The target is a polyketide cyclase from Actinokineospora: MPAVPTHSATRFVPAPVGAVWPVVSEASRLPDWCSFADRVDVVSGSGVGQLRLARALLDGGRRQEVDQEVVEFEPGARVAWRQLAERVEDAPAPVRATGVVFRVVLAPEGDGTRVRFETSRTPVGLGNLLALHLFGGPRLTRTLDESLVRLTRSLA

The starting design is an 88-residue helical minibinder: SEEQRRRLARLEITDRQYRDLFEEFFAWHRRLAGGGRSLDDVRRSARRPFETTLGVYEDAYDDARARGEEPEPFDEFARRFREFAARH

A model of the two together, with the target as the first chain:
């Protein structure tokens, strides 16, 4: 059985951890840098267990909503959230993967911060596994890196 | 089916190309499934995952057309699958 990949990008951001952390950890700030969402609202809670609603426009202008839950929260160091139910044009989307998690990890480096942005998921069945390897994986990696470029710009 | 034939024609996939890639996918799927099941059962179980992957190709094809770009030809997609399957 082929391994289920973790996709990641890493970049040096010339800003101290204290400046980077609020941008990557606050739900309302995700659209400033994260290329996976256009709007993110807090539904309830804070830290681990915080529930969020992410909204985006997909190619062709279709509206997407994703429920999210924060599952890791170490101030100044790491935050992770899992993707829950997804809707497209207000209808439930087909489940192509389970256990979808995004994670941001910060490490001080000189006067700035080394930032790793990663995602992992378990494809549902061999068809979605193949689709991930042949189409989704390169796109995910590119989007993760693009997000880190946007993060750097937002802090400039 | 007639719906399937229209779909393949739109995607510029011949019946032969479809069948050939399915047989390659079936061989790969069978290798992963192991023994102990009839060939008919394994073939039936391969259809749905194959169609899932083809659906993603279809979405990519349609997206490229919507952007006014040349979509990846099916033969190129098939070649990429063969390379992946040979490695895994």
């Amino acid at each position: 059985m082929p391994a289920v990949p973790t996709h990641s990008a890493t970049r040096f951001v010339p800003a101290p951890v204290g400046a980077v952390w609020p941008v990557v950890s606050e739900a309302s700030r995700l659209p400033d840098w994260c290329s996976f969402a256009d709007r993110v609202d807090v539904v309830s809670g804070s830290g681990v267990g915080q529930l969020r609603l992410a909204r985006a426009l997909l190619d062709g202008g279709r509206r997407q909503e994703v429920d999210q839950e924060v599952v890791e929260f170490e101030p100044g160091a790491r935050v992770a959230w899992r993707q829950l139910a997804e809707r497209v044009e207000d209808a439930p989307a087909p489940v192509r993967a389970t256990g979808v998690v995004f994670r941001v990890v910060l490490a001080p480096e000189g006067d700035g911060t080394r930032v790793r942005f990663e995602t992992s998921r378990t494809p549902v069945g061999l068809g979605n596994l193949l689709a991930l390897h042949l189409f989704g994986g390169p796109r995910l990696t590119r989007t993760l890196d693009e997000s880190l470029v946007r993060l750097t710009r937002s802090l400039a | 089916s007639e719906e399937q034939r229209r779909r393949l024609a739109r995607l510029e996939i011949t019946d032969r190309q479809y069948r050939d890639l399915f047989e390659e996918f079936f061989a790969w799927h069978r290798r992963l499934a192991g023994g102990g099941r009839s060939l008919d059962d394994v073939r039936r179980s391969a259809r749905r995952p194959f169609e899932t992957t083809l659906g993603v190709y279809e979405d990519a094809y349609d997206d490229a057309r919507a952007r006014g770009e040349e979509p990846e030809p099916f033969d190129e997609f098939a070649r990429r699958f063969r390379e992946f399957a040979a490695r895994h």

The site centres on a helical, largely nonpolar stretch of the target: Leu126, Gly127, Asn128, Leu130, Ala131, His133, Leu134 and Phe135, followed by Arg139. Around it lie the target's loop residues Met1, Pro2, Asp59, Gly60 and Arg96, and Arg62 on a strand. Every structure and binding effect described here is a model prediction, not an experimental finding. Each design makes one swap in the best binder so far, the incumbent, and is compared with it.

The first design, F77K, puts lysine in place of a phenylalanine on the binder's helix 4. The starting binder cannot be placed reliably on the target, so Phe77 has no contacts to report. Following F77K, the complex is predicted to show impaired binding, and the starting design remains the incumbent. The variant has no reliable placement either, so contacts cannot explain the difference.

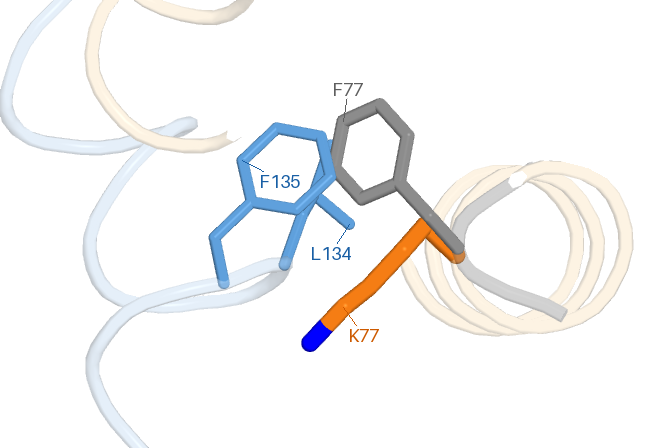
F77K near target Leu134 and Phe135, with the old binder laid onto the new pose, the old side chain gray, the new one orange and target residues blue. Each close-up shows one of several predicted models, with close polar atoms joined by dashes; only those that persist from model to model count as bonds in the text.

P49S replaces a proline in helix 3, whose contacts are likewise undefined. The modelled interaction with the target benefits, and this design becomes the incumbent. The binder now takes a defined position, with Ser49 against target Leu126. Proline lacks a backbone amide hydrogen and can distort a helix, so removing it plausibly lets helix 3 settle onto the site.

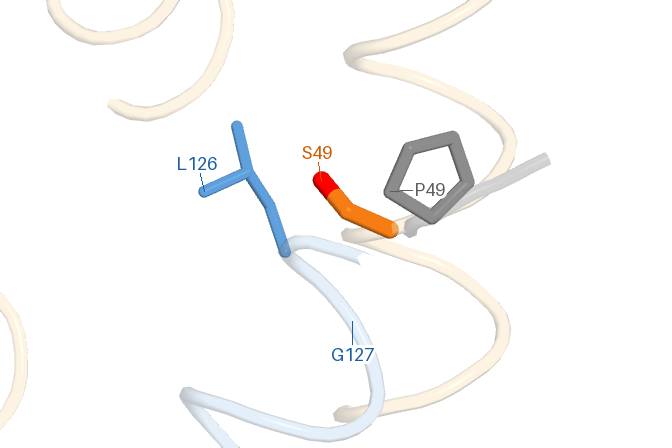
P49S beside target Leu126 and Gly127.

R80L changes an arginine on helix 4 that lies against target Leu134 and hydrogen-bonds to its backbone. This variant is predicted to bind the target worse, and it is set aside. Its placement becomes uncertain. Leucine offers nonpolar surface, but its side chain cannot donate a hydrogen bond, which may be what is missing.

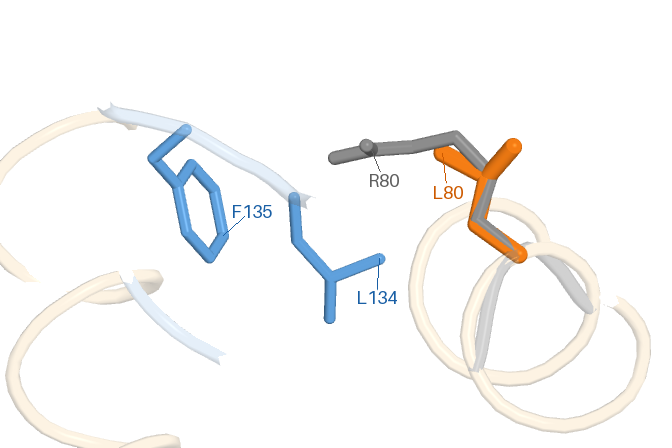
R80L laid onto the earlier design's pose, with target Leu134 and Phe135.

F77W returns to binder Phe77, which in the incumbent touches target Leu134 and Phe135. Following this swap, the complex shows impaired binding in the model, so phenylalanine stays. No dependable arrangement emerges for the variant. Tryptophan is also aromatic, which suggests that the difficulty is fitting its larger ring system into the available space.

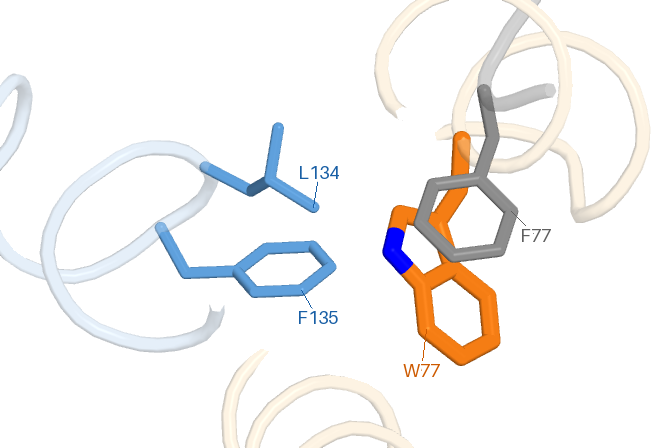
F77W alongside target Leu134 and Phe135.

T53L alters a helix 3 threonine that contacts target Leu130. The interaction is predicted to benefit, and the swap is carried forward with P49S. Leu53 reaches target Ala131 as well as Leu130. Elsewhere, binder Phe84 picks up target Pro2, while binder Phe77 loses target Leu134. Leucine is longer and more hydrophobic than threonine and favors helices more, all of which probably suits this nonpolar face.

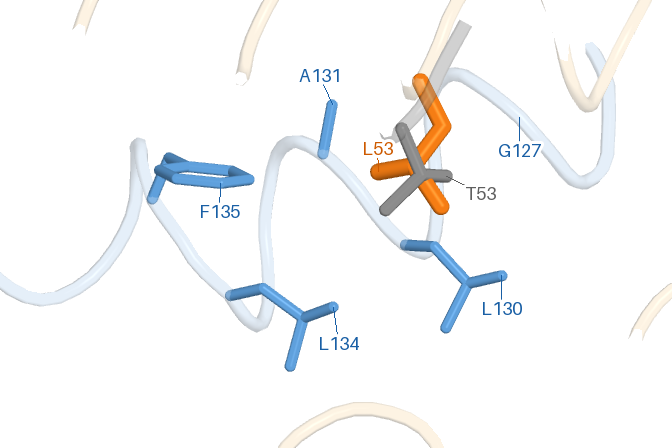
T53L among target Gly127, Leu130, Ala131, Leu134 and Phe135.

F77L puts an aliphatic side chain in place of binder Phe77, now resting on target Phe135. The variant is expected to bind about the same, and the incumbent holds. Leu77 touches target Leu134 and Phe135, and binder Leu53 shifts to those residues from Leu130. Binder Asp59 gains a salt bridge to target Arg96, while binder Leu32 and Ala60 lose target Leu126 and Phe135, respectively. Taken with the lysine and tryptophan results, this suggests that position 77 needs a hydrophobic side chain of moderate size, with or without a ring.

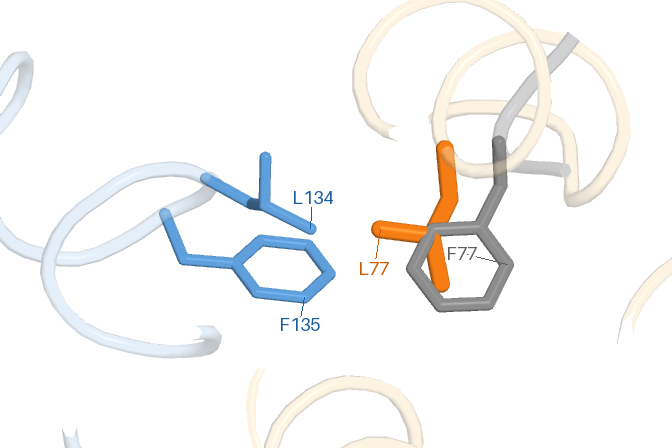
F77L next to target Leu134 and Phe135.

A60L enlarges a helix 3 alanine that touches target Phe135. Following A60L, the complex shows improved predicted binding, and the design takes over as incumbent. Leu60 keeps the same partner, and new contacts appear along the helix: binder Thr52 meets target Asn128, and binder Asp59 and Asp63 form salt bridges with target Arg96 and Arg62, respectively. A fuller fit against Phe135 may seat the whole helix better, so the effect of a swap need not be local.

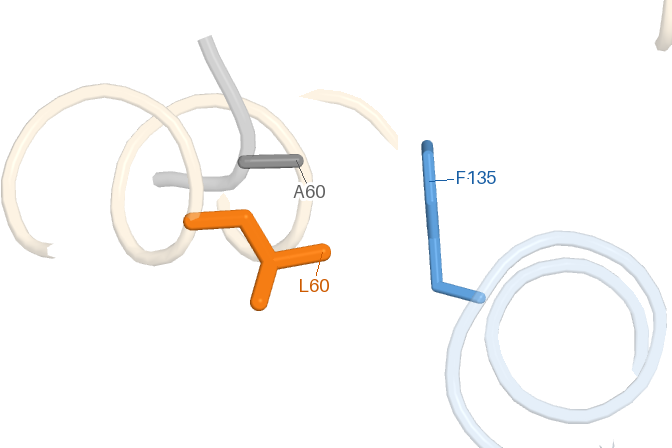
A60L with target Phe135.

R80M replaces binder Arg80, still hydrogen-bonded to the backbone of target Leu134, with a long, uncharged side chain. The computed interaction suffers badly, and arginine is retained. The model cannot settle on a placement for this variant. Since neither methionine nor leucine can stand in, the likely requirement is arginine's charged, hydrogen-donating tip.

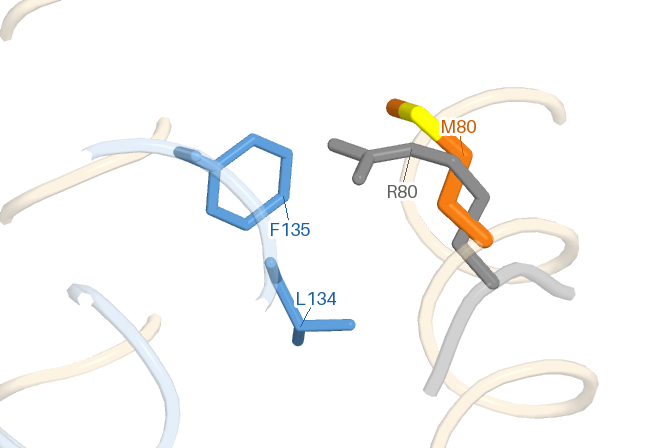
R80M laid onto the earlier design's pose, near target Leu134 and Phe135.

S49D introduces a negative charge where binder Ser49 meets target Leu126. The prediction for this variant is that it binds about the same, so serine stays. Asp49 touches target Leu126 and Gly127, and binder Phe77 regains target Leu134, without a clear advantage. That fits the idea that the earlier gain at position 49 comes mainly from removing proline.

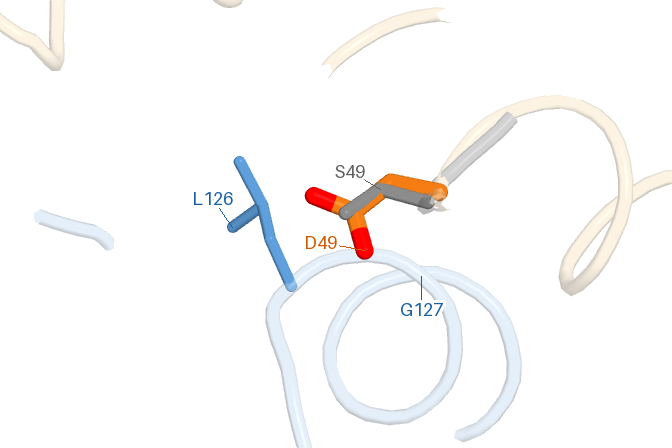
S49D beside target Leu126 and Gly127.

E72M changes a glutamate in the binder's loop between helices 3 and 4, where it only grazes target Phe135. Following E72M, the modelled complex shows improved binding, and the swap joins the incumbent. Met72 lies against Phe135, and binder Phe77 recovers target Leu134, although binder His29 loses target Leu126. A flexible, nonpolar methionine probably covers the aromatic ring better than a carboxylate, which prefers to stay in water.

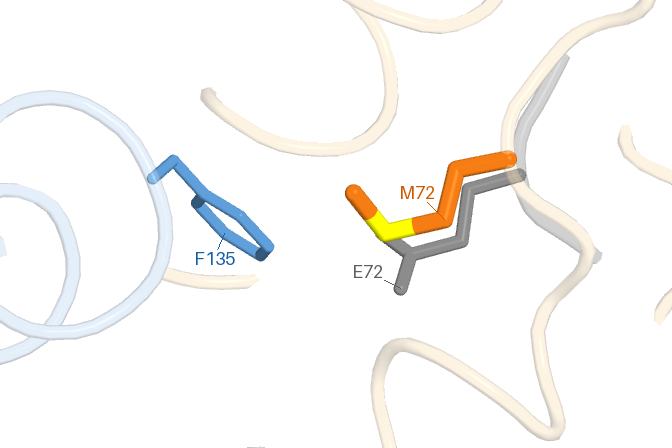
E72M near target Phe135.

F84V shrinks a helix 4 residue nestled among target Pro2, Leu130, His133 and Leu134. The predicted interaction suffers severely, and the swap is dropped. The binder no longer has a well-defined position. Valine is presumably too short to bridge the target's helix and N-terminus as the phenylalanine ring does, and its branching near the backbone is less favorable in a helix.

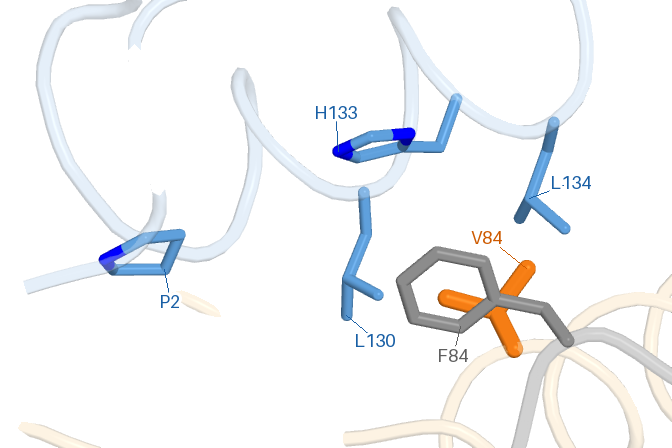
F84V among target Pro2, Leu130, His133 and Leu134.

W28Y exchanges aromatic residues on helix 2, where Trp28 contacts target Pro2, Leu126 and Leu130. In the model this variant binds about the same, leaving the incumbent in place. Tyr28 keeps only Leu130, while binder His29 picks up target Leu126. The neighbor may compensate, or the tryptophan's extra reach may simply contribute little.

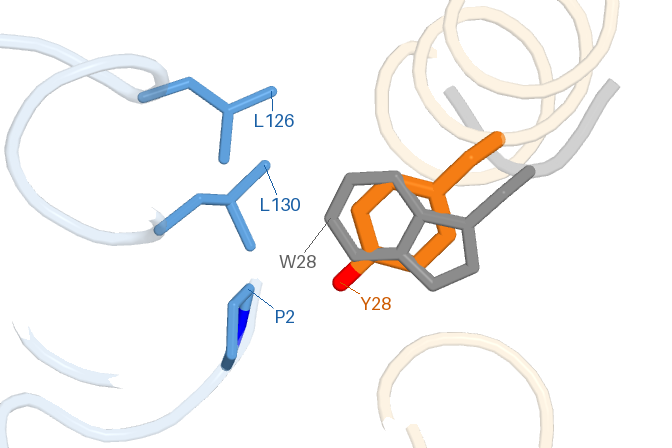
W28Y with target Pro2, Leu126 and Leu130.

Y57F removes the hydroxyl from a helix 3 tyrosine that leans on target Phe135. Following Y57F, predicted binding is essentially unchanged, and tyrosine is kept. Phe57 makes the same contact, with nothing gained or lost elsewhere. The hydroxyl therefore appears dispensable.

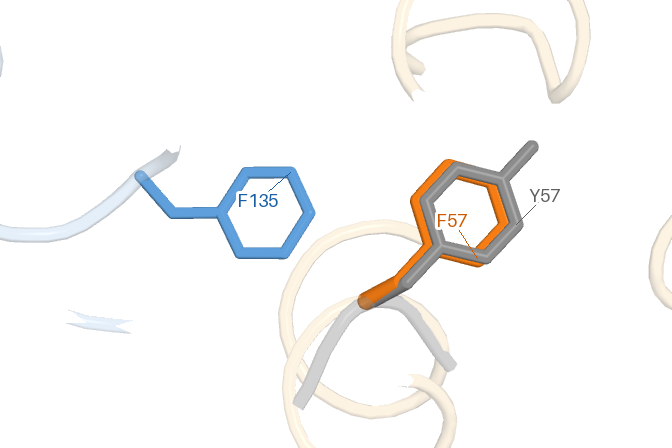
Y57F next to target Phe135.

L53R places arginine at binder Leu53, which now sits against target Leu130, Ala131, Leu134 and Phe135. The interaction is predicted to suffer greatly, so leucine remains. No trustworthy pose results. Burying a long, charged side chain among nonpolar residues would strip away its water without supplying a partner, a likely reason why arginine fares poorly where leucine improves on threonine.

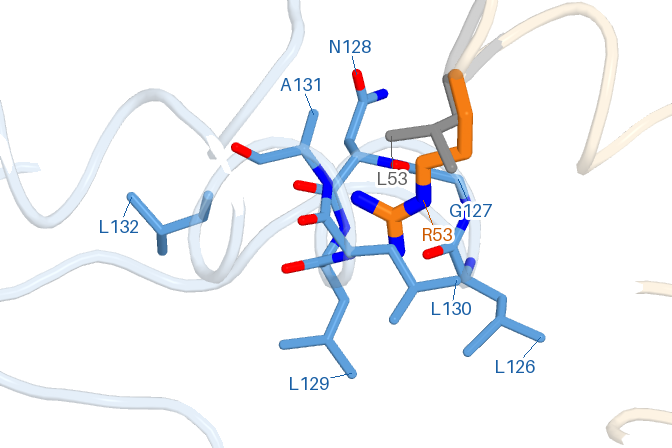
L53R laid onto the earlier design's pose, with the target stretch from Leu126 to Leu132.

L60Y puts an aromatic ring where binder Leu60 meets target Phe135. This variant is computed to bind far worse, and it is not carried forward. Its position on the target is unresolved. With leucine favored over both alanine and tyrosine, the position seems to have a preferred size, although tyrosine's rigidity or polar hydroxyl could also be responsible.

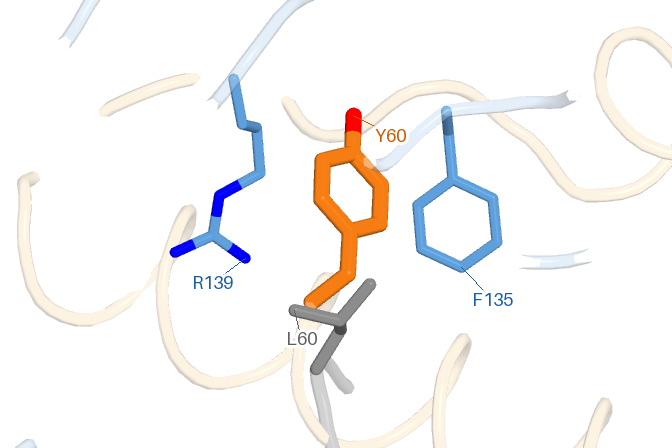
L60Y near target Phe135 and Arg139.

F81Q substitutes a polar amide for a helix 4 ring that contacts target Leu130 and Leu134. Following F81Q, the complex shows strongly impaired binding in the prediction, and the incumbent stands. The variant cannot be positioned with any certainty. Glutamine is probably a poor partner for these leucines, and the swap may also loosen the binder's own core.

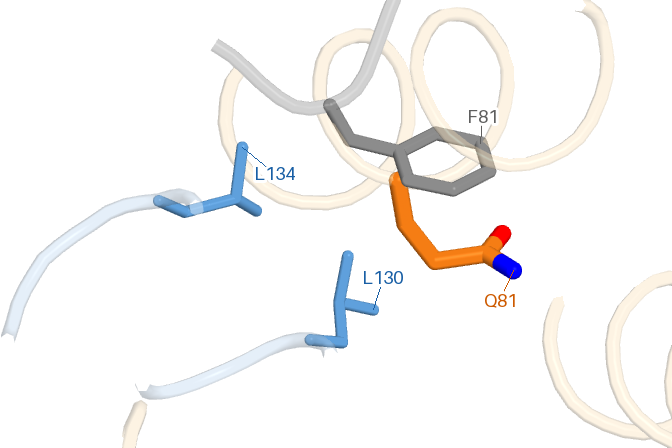
F81Q beside target Leu130 and Leu134.

The best design overall is P49S+T53L+A60L+E72M, which has a confidently modelled interface and is predicted to bind far better than the start: SEEQRRRLARLEITDRQYRDLFEEFFAWHRRLAGGGRSLDDVRRSARRSFETLLGVYEDLYDDARARGEEPMPFDEFARRFREFAARH

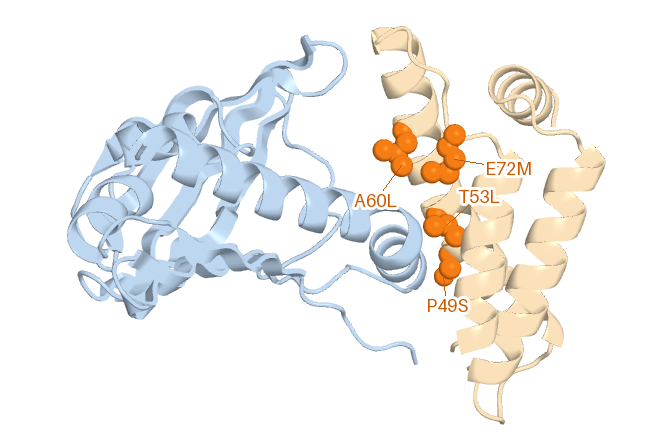
The whole final complex, with the target pale blue, the binder pale orange and side chains that differ from the start as orange spheres.

The predictions favor a binder that covers the target's Leu130, Ala131, Leu134 and Phe135 with well-fitted hydrophobic side chains. On the binder, that means leucine at 53 in the middle of the patch, and phenylalanines at 81 and 84 over the target leucines, with Phe84 also reaching target Pro2 and His133. Around target Phe135, the favored binder residues are leucine at 60, methionine at 72, phenylalanine or leucine at 77, and tyrosine or phenylalanine at 57. Toward target Leu126 there is some latitude: tryptophan or tyrosine serves at binder position 28, and serine or aspartate at 49.

Charged residues are favored at the rim, where they have partners. Binder position 80 calls for arginine, apparently for its hydrogen bond to the backbone of target Leu134. Binder Asp59, Asp63 and Arg67 form modelled salt bridges with target Arg96, Arg62 and Asp59, respectively, though no swap tests their value, and binder Asp63 also lies close to the like charge of target Asp59.

The binder choices that the predictions disfavor are proline at 49, a positive charge at 53 or 77, and a nonpolar replacement for Arg80. Polar residues facing the hydrophobic patch, such as Thr53, Glu72 and Gln81, also do less well. Size appears to matter alongside chemistry: alanine at 60 and valine at 84 seem too small, while tyrosine at 60 and tryptophan at 77 seem too large.